An antibody Fv against a trigger factor C-terminal domain-containing protein

The starting design is an antibody Fv that lies across a largely helical surface of a trigger factor C-terminal domain-containing protein from Candidatus Moranbacteria. All structures and binding outcomes here are computed predictions, and none comes from an assay.

Target sequence, possibly one domain of the protein: MALDQEALKKELIEAFHLEDVPEDKQEMLLAKIGESLMKRIFLETMEKMGDDGVKEYEALLEKEPTQETIEVFLESKIPGYNIFIRGVVTKFKEEMVEGAK

Starting design: VH: QITLKESGPTLVKPTQTLTLTCTVSGFSRLAVLGHWIRQPPGKALEWLGVIFDPIIKGYNAAFMSRLTITKDNSKNQVVLTMNNMDPVDTATYYCAREDPSVIALQYWGQGTLVTVSS VL: DIQMTQSPSSLSASVGDRVTITCKASQDVLKSLAWYQQKPGKAPKLLIYDAKKLHTGVPDRFSGSGYGTDFTFTISSLQPEDIATYFCQQDDFLSSTFGQGTKLEIK

A model of the two together, with the target as the first chain:
């Protein structure tokens, strides 16, 4: 995944207003938020690649590829993958913040 | 448009291994992935596990010692294997999956009865 | 493990009544909660996802609310075809839990 983990963590703390939450509670909530985000990124990516792309992806995984090899593959199937991921993250934040209100 | 269908119905004897397949059919661009859920007669739904890809899987801790979920992309199937069946495992077994835009179990099979008895 | 506790376990009401079912999570699940209807002999049907979003084709007498640990499902005016068992579900990436269900009957 081509995400800056520390920048994303800071972004999520701000979006969900976790700045004043005790550190142990903050870590638990960030873990839950992170799992939800990863699921959406995964499902959106699989949908975007379609059946043939997913079959190629799973064949690649069987070769125990490096992270770089996975990133090259994803870019080849979804040109501008970083922009695609940013779109998913932005939509996720909007939906999760709206649901909290 | 998307249809999930479980194999069966199935009769197994105690200690035997159950194998169920969930076949995905219809017009779809969705990846072959799925959850297994069961429901003993007159009781609540029990989530068993999920497979998203050959590496990304999750299991209910109560069943993980005897439960395996795999995929067969050549047949558009999600496969449940459960070892050491017992009469208490008698239930209707469902496969189900999410749509990416909904992130809830929108698609369900009709269910298949698994009976475990001598 | 996240536990989901539904209340009540069974309920009788008259046609036209407002029906409320609650679901409590043992941990904060944000908005990741769905409601399902299951009629006898059939698979569950998704009604509500993300705590309060009505799934396509579901009548607007059904609604949901809540965030975090406490969730409510409401039928604003009970209809005869609403006889069913209702389940809540918390969903994570690699884990999920259903509530024990609420059987709804019409007097």
């Amino acid at each position: 995944m081509a995400l800056d983990q520390e920048a994303l963590k800071k972004e999520l703390i701000e979006a969900f207003h976790l700045e004043d939450v005790p550190e142990d509670k903050q870590e638990m909530l960030l873990a839950k938020i992170g799992e939800s985000l990863m699921k959406r990124i995964f499902l959106e990516t699989m949908e975007k690649m379609g059946d043939d792309g997913v079959k190629e992806y799973e064949a690649l995984l069987e070769k125990e590829p490096t992270q770089e090899t996975i990133e090259v593959f994803l870019e080849s199937k979804i040109p501008g993958y970083n922009i695609f991921i940013r779109g998913v993250v932005t939509k996720f934040k909007e939906e999760m913040v709206e649901g909290a209100k | 448009q998307i249809t999930l269908k479980e194999s069966g119905p199935t009769l197994v004897k105690p200690t035997q291994t159950l194998t169920l397949t969930c076949t995905v059919s219809g017009f779809s661009r969705l990846a072959v992935l799925g959850h297994w859920i069961r429901q003993p007669p007159g009781k609540a739904l029990e989530w068993l596990g999920v497979i998203f890809d050959p590496i990304i899987k999750g299991y209910n801790a109560a069943f993980m010692s005897r439960l395996t979920i795999t995929k067969d992309n050549s047949k558009n199937q999600v496969v449940l294997t459960m070892n050491n069946m017992d009469p208490v495992d008698t239930a209707t077994y469902y496969c189900a999956r999410e749509d990416p835009s909904v992130i809830a179990l929108q698609y369900w099979g009709q269910g298949t009865l698994v009976t475990v008895s001598s | 493990d996240i536990q989901m506790t539904q209340s009540p376990s069974s309920l009788s009401a008259s046609v036209g009544d407002r029906v409320t079912i609650t679901c409590k999570a043992s941990q904060d699940v944000l908005k990741s909660l769905a409601w399902y209807q299951q009629k006898p002999g059939k698979a569950p049907k998704l009604l509500i996802y993300d705590a309060k979003k009505l799934h396509t084709g579901v009548p607007d007498r059904f609604s949901g609310s809540g965030y975090g640990t406490d969730f409510t499902f409401t039928i604003s005016s009970l209809q005869p075809e609403d006889i069913a068992t209702y389940f809540c579900q918390q969903d994570d990436f690699l884990s999920s839990t259903f509530g024990q269900g609420t059987k709804l009957e019409i007097k």

Binder residues carry the prefix H: for the heavy chain or L: for the light chain, while target residues have none. Numbering is sequential along each chain.

At the center of the site, target Lys39 forms salt bridges with H:Glu98 and L:Asp91 and is flanked by H:Phe52, H:Ile103 and L:Phe93. On one side, CDR-H2 covers Phe42, Leu43, Glu58 and Leu61, and H:Arg29 pairs with Glu47. On the other, L:Leu30 rests against Lys32, Ile33 and Met96. Each variant is made from and compared with the best design so far, called the parent.

Changing L:Ser32 to Tyr and L:Gln90 to Met gives a large predicted loss. In the parent, the serine only grazes Ser36 and the glutamine only grazes Lys32. Tyrosine may need more room than the site offers, but the variant has no reliable pose from which to judge either change.

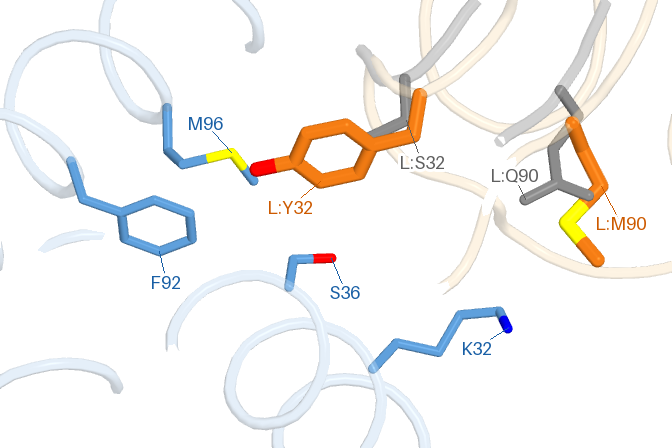
L:Ser32 to Tyr and L:Gln90 to Met, with old side chains in gray, new ones in orange, and target Lys32, Ser36, Phe92 and Met96 in blue. Throughout, dashed lines are the polar contacts of just the one model drawn; the text goes by what most predictions agree on, which may be fewer bonds.

With H:Asp53 to Pro and H:Glu98 to Arg, predicted affinity decreases sharply. The aspartate lies against Phe42 and Glu58, and the glutamate pairs with Lys39. No dependable pose emerges. Arginine would plausibly repel the lysine, and proline could distort the CDR-H2 backbone.

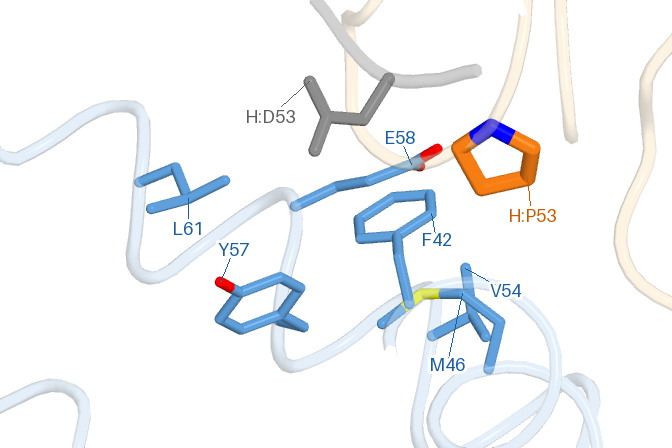
H:Asp53 to Pro, with target Phe42, Met46, Val54, Tyr57, Glu58 and Leu61.

The variant combining H:Asp53 to Asn with L:Asp28 to Tyr is far inferior by the score. It removes two negative charges, one beside Phe42 and Glu58 and the other against Leu29, and cannot be placed with confidence. Neither aspartate has a salt bridge to the target, so the contacts leave the loss unexplained.

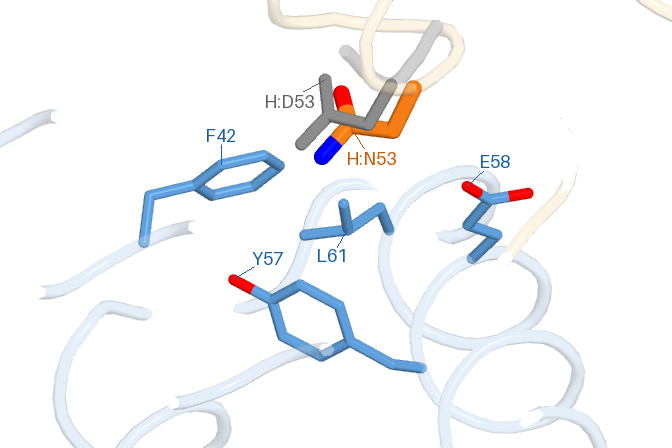
H:Asp53 to Asn, with target Phe42, Tyr57, Glu58 and Leu61.

Changing L:Asp50 to Ser and L:Phe93 to Tyr is predicted to weaken binding greatly. Serine removes a negative charge near Glu95, which would ordinarily seem helpful, while tyrosine adds a hydroxyl to the ring lying on Met38 and Lys39. With the variant's pose uncertain, the cause is unclear.

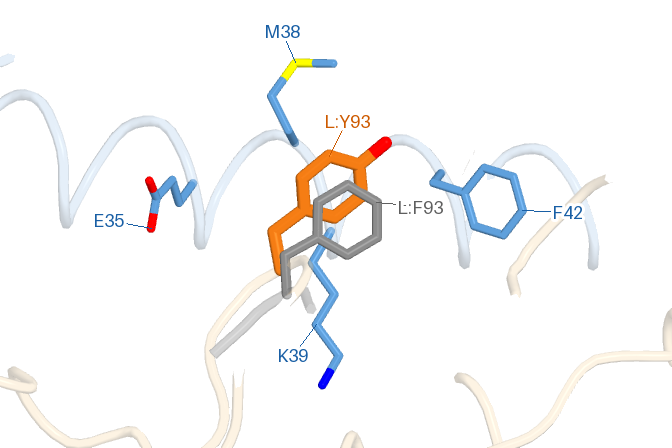
L:Phe93 to Tyr, with target Glu35, Met38, Lys39 and Phe42.

A large predicted loss follows H:Phe52 to Tyr together with H:Asp53 to Asn. The parent's ring sits against Lys39, Phe42 and Leu43, where a hydroxyl might be buried without a partner. There is no trustworthy pose to confirm this, and the neighboring asparagine could equally be responsible.

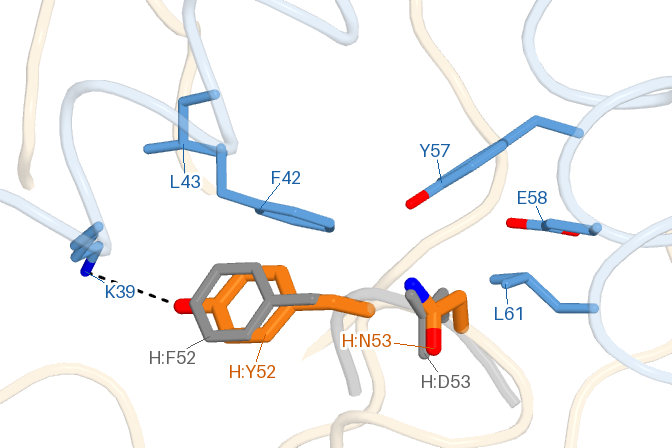
H:Phe52 to Tyr and H:Asp53 to Asn, with target Lys39, Phe42, Leu43 and Glu58.

Predicted affinity decreases steeply on changing H:Ile103 to Gln and L:Asp92 to Glu. The isoleucine lies along Lys39 and Arg40, whose long aliphatic stems may favor a nonpolar neighbor. The aspartate pairs with Lys32 but is also near Glu35, and a longer acid could worsen that repulsion. Both readings are tentative, as the variant finds no settled pose.

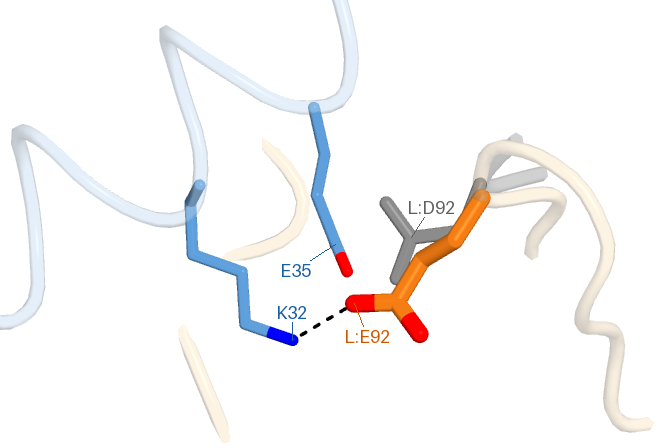
L:Asp92 to Glu, with target Lys32 and Glu35.

Together, L:Leu30 to Lys and L:Asp92 to Tyr are predicted to weaken binding severely. The first puts a positive charge where leucine meets Lys32, Ile33 and Met96, probably a poor match for a lysine and two hydrophobic residues. The second may crowd the space by Lys32 and Glu35. The variant's own pose is unresolved.

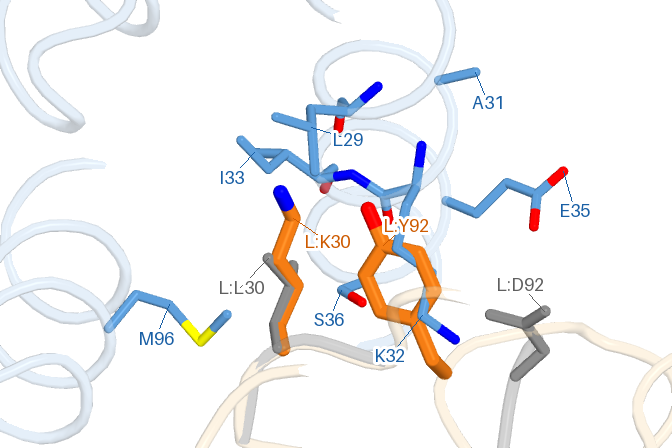
L:Leu30 to Lys and L:Asp92 to Tyr laid onto the parent's pose, with target Lys32, Ile33, Glu35 and Met96.

Pairing H:Asp53 to Asn with L:Phe93 to Leu makes a variant far inferior by the score. It gives up the aromatic ring against Met38 and Lys39 and has no convincing pose. Every variant replacing H:Asp53 fares badly, which suggests a role in shaping CDR-H2, although that position is never changed alone.

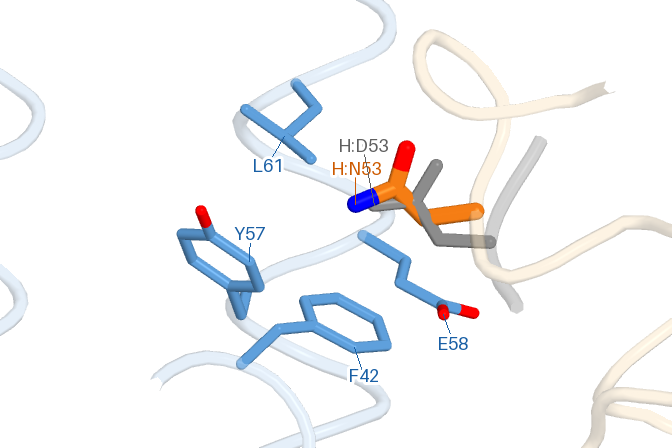
H:Asp53 to Asn, shown beside target Phe42, Tyr57, Glu58 and Leu61.

With H:Pro54 to Val and L:Phe93 to Tyr, predicted affinity is essentially unchanged. Valine touches Leu61 where proline touches Glu58, and tyrosine keeps Met38 and Lys39 while adding Glu35. Since tyrosine is tolerated here, suspicion for its earlier loss shifts toward the accompanying L:Asp50 to Ser. The starting design remains the parent.

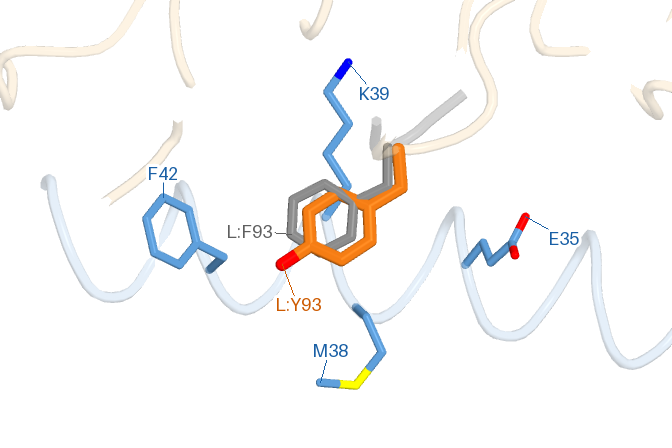
L:Phe93 to Tyr, shown beside target Glu35, Met38, Lys39 and Phe42.

Changing L:Leu30 to Trp and L:Asp92 to Ser brings a predicted gain. The indole keeps leucine's partners and extends to Phe16, Leu29 and Phe92 of the target. Serine gives up the salt bridge to Lys32 but also removes the like charge beside Glu35. Wider hydrophobic contact, reduced repulsion or both could account for the result, and both changes pass into the new parent.

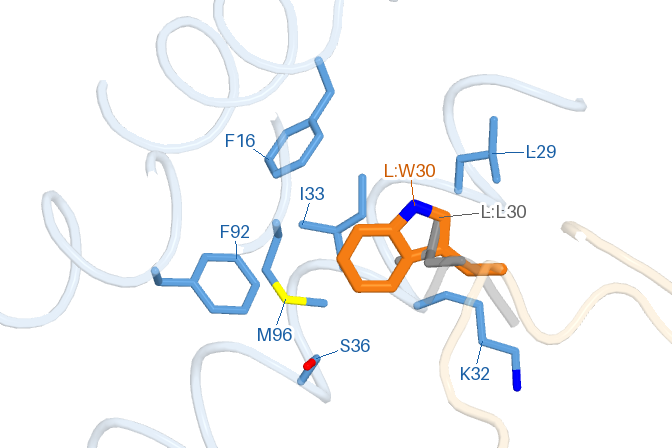
L:Leu30 to Trp, with target Phe16, Leu29, Lys32, Ile33, Phe92 and Met96.

Predicted affinity increases with H:Ile55 to Arg and H:Pro100 to Val. Arginine preserves the contact with Leu61, presumably through its aliphatic stem, and forms no salt bridge to the target. Valine retains Leu43 and Glu47 and also reaches Glu44, which may seat CDR-H3 more closely on the helix. The two effects cannot be separated, and this variant becomes the parent.

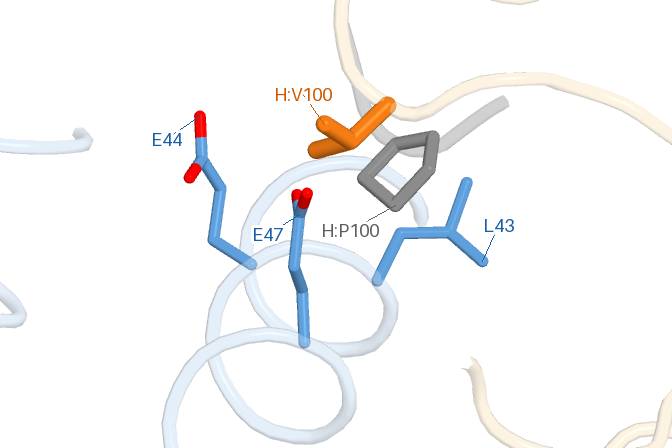
H:Pro100 to Val, with target Leu43, Glu44 and Glu47.

The variant carrying H:Leu33 to Ile and L:Ser32 to Glu is about level with the parent by the score. Isoleucine, like leucine, only brushes the target around Leu43. Glutamate turns serine's glancing contacts with Lys32 and Ser36 into close ones and forms a hydrogen bond to Ser36. The cost of desolvating its charge may offset that bond. Neither change is kept.

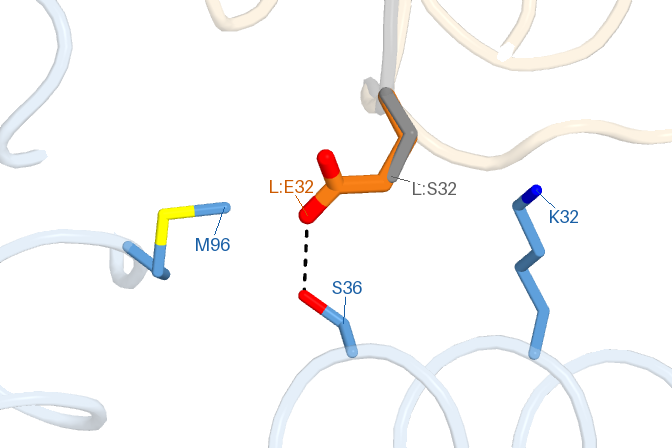
L:Ser32 to Glu, with target Lys32, Ser36 and Met96.

Changing H:Ile56 to Val and L:Val29 to Leu leaves predicted binding much the same. The shorter heavy-chain residue draws back from Phe42, while the light-chain residue stays at the fringe of Lys32. Elsewhere, L:Asp28 meets Met28 and L:Ser32 gains a hydrogen bond to Ser36, perhaps in compensation. The parent is retained.

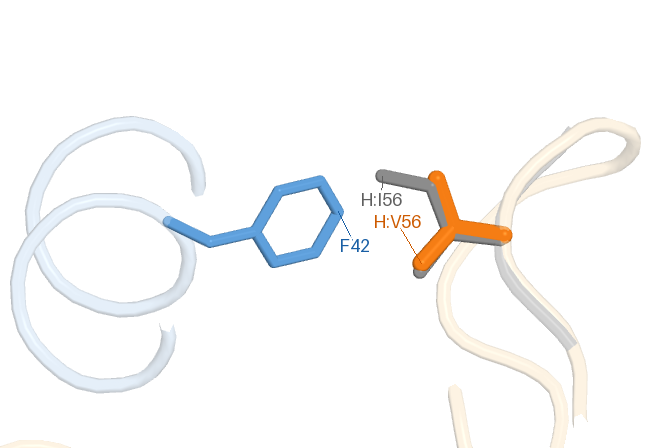
H:Ile56 to Val, with target Phe42.

Combining H:Leu30 to Asp with L:Trp30 to Tyr produces a large predicted loss. Aspartate replaces a leucine that skims Glu47, bringing a negative charge near both Glu47 and Asp51. Tyrosine holds Phe16, Ile33 and Met96 but lets go of Leu29, Lys32, Ser36 and Phe92. Repulsion at the acidic patch or a hydroxyl in hydrophobic surroundings could be at fault, and both changes are dropped.

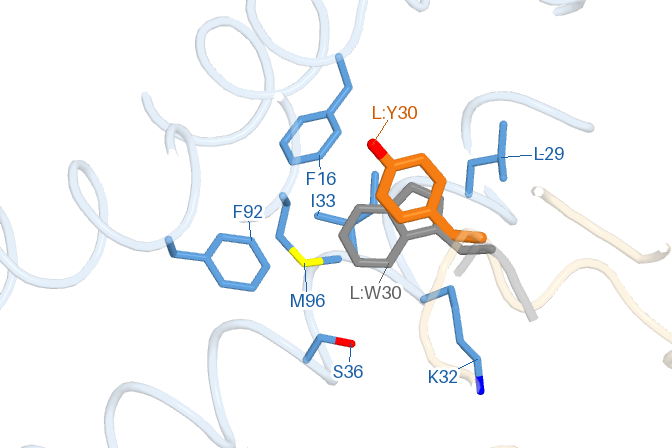
L:Trp30 to Tyr, with target Phe16, Leu29, Lys32, Ile33, Phe92 and Met96.

Changing H:Val32 to Tyr and L:Trp30 to Leu is predicted to strengthen binding. Leucine returns to its smaller footprint on Lys32, Ile33 and Met96, and neither H:Val32 nor H:Tyr32 has a lasting contact with the target. Nearby, however, H:Arg29 gains a salt bridge to Glu47 and the backbone of H:Leu30 a hydrogen bond to Asp51, while H:Ala31 leaves Val54 and H:Phe52 leaves Lys39 and Leu43. The tyrosine may act indirectly by reshaping CDR-H1, though its effect is not isolated. Both changes are kept.

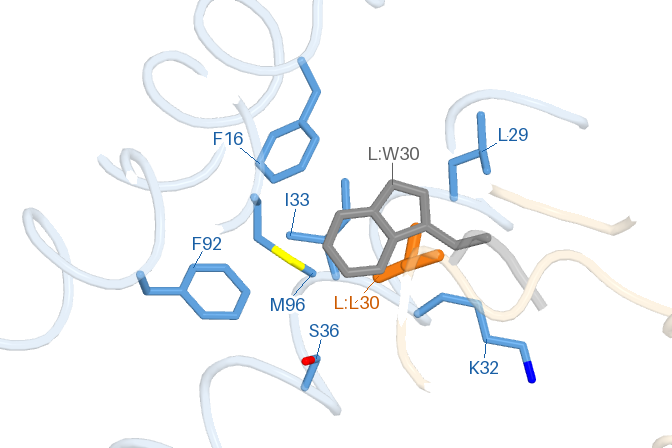
L:Trp30 to Leu, with target Phe16, Leu29, Lys32, Ile33, Phe92 and Met96.

This variant is the best of the series, far superior to the start by the score, and its interface is predicted with confidence. It differs from the start by H:Val32 to Tyr, H:Ile55 to Arg, H:Pro100 to Val and L:Asp92 to Ser.

Final design: VH: QITLKESGPTLVKPTQTLTLTCTVSGFSRLAYLGHWIRQPPGKALEWLGVIFDPRIKGYNAAFMSRLTITKDNSKNQVVLTMNNMDPVDTATYYCAREDVSVIALQYWGQGTLVTVSS VL: DIQMTQSPSSLSASVGDRVTITCKASQDVLKSLAWYQQKPGKAPKLLIYDAKKLHTGVPDRFSGSGYGTDFTFTISSLQPEDIATYFCQQDSFLSSTFGQGTKLEIK

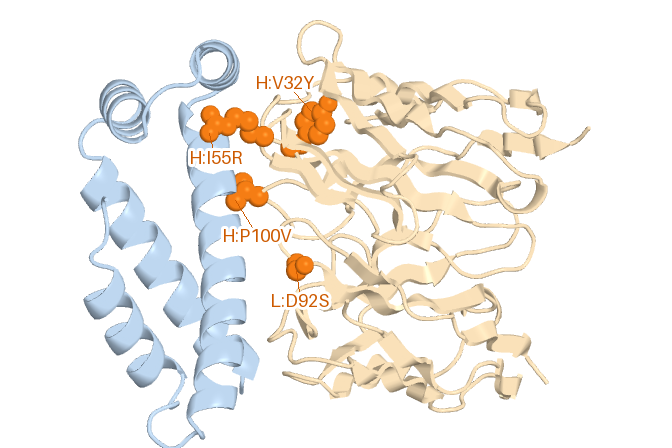
The whole final complex, with the target in pale blue, the binder in pale orange and side chains that differ from the start as orange spheres.

Against this target, the predictions favor a binder that meets Lys39 with acids at H:Glu98 and L:Asp91 and flanks it with nonpolar H:Ile103 and an aromatic ring at L:Phe93. Hydrophobic side chains carry the adjoining surface, with H:Phe52 on Phe42, Met46 and Val54, and H:Val100 on Leu43. The patch at Ile33 and Met96 accepts either L:Leu30 or L:Trp30, so hydrophobic character seems to matter more there than the breadth of contact. At the acidic edge, the favored arrangement sets H:Arg29 against Glu47 and the H:Leu30 backbone against Asp51, possibly supported by H:Tyr32. Small, neutral L:Ser92 and long H:Arg55 complete the preferred design.

The predictions disfavor variants that put positive charge at H:Glu98 or L:Leu30, negative charge at H:Leu30, a polar residue at H:Ile103 or a larger one at L:Ser92, as well as those that replace H:Asp53. Because every variant carries two changes, each of these preferences is an inference from paired effects.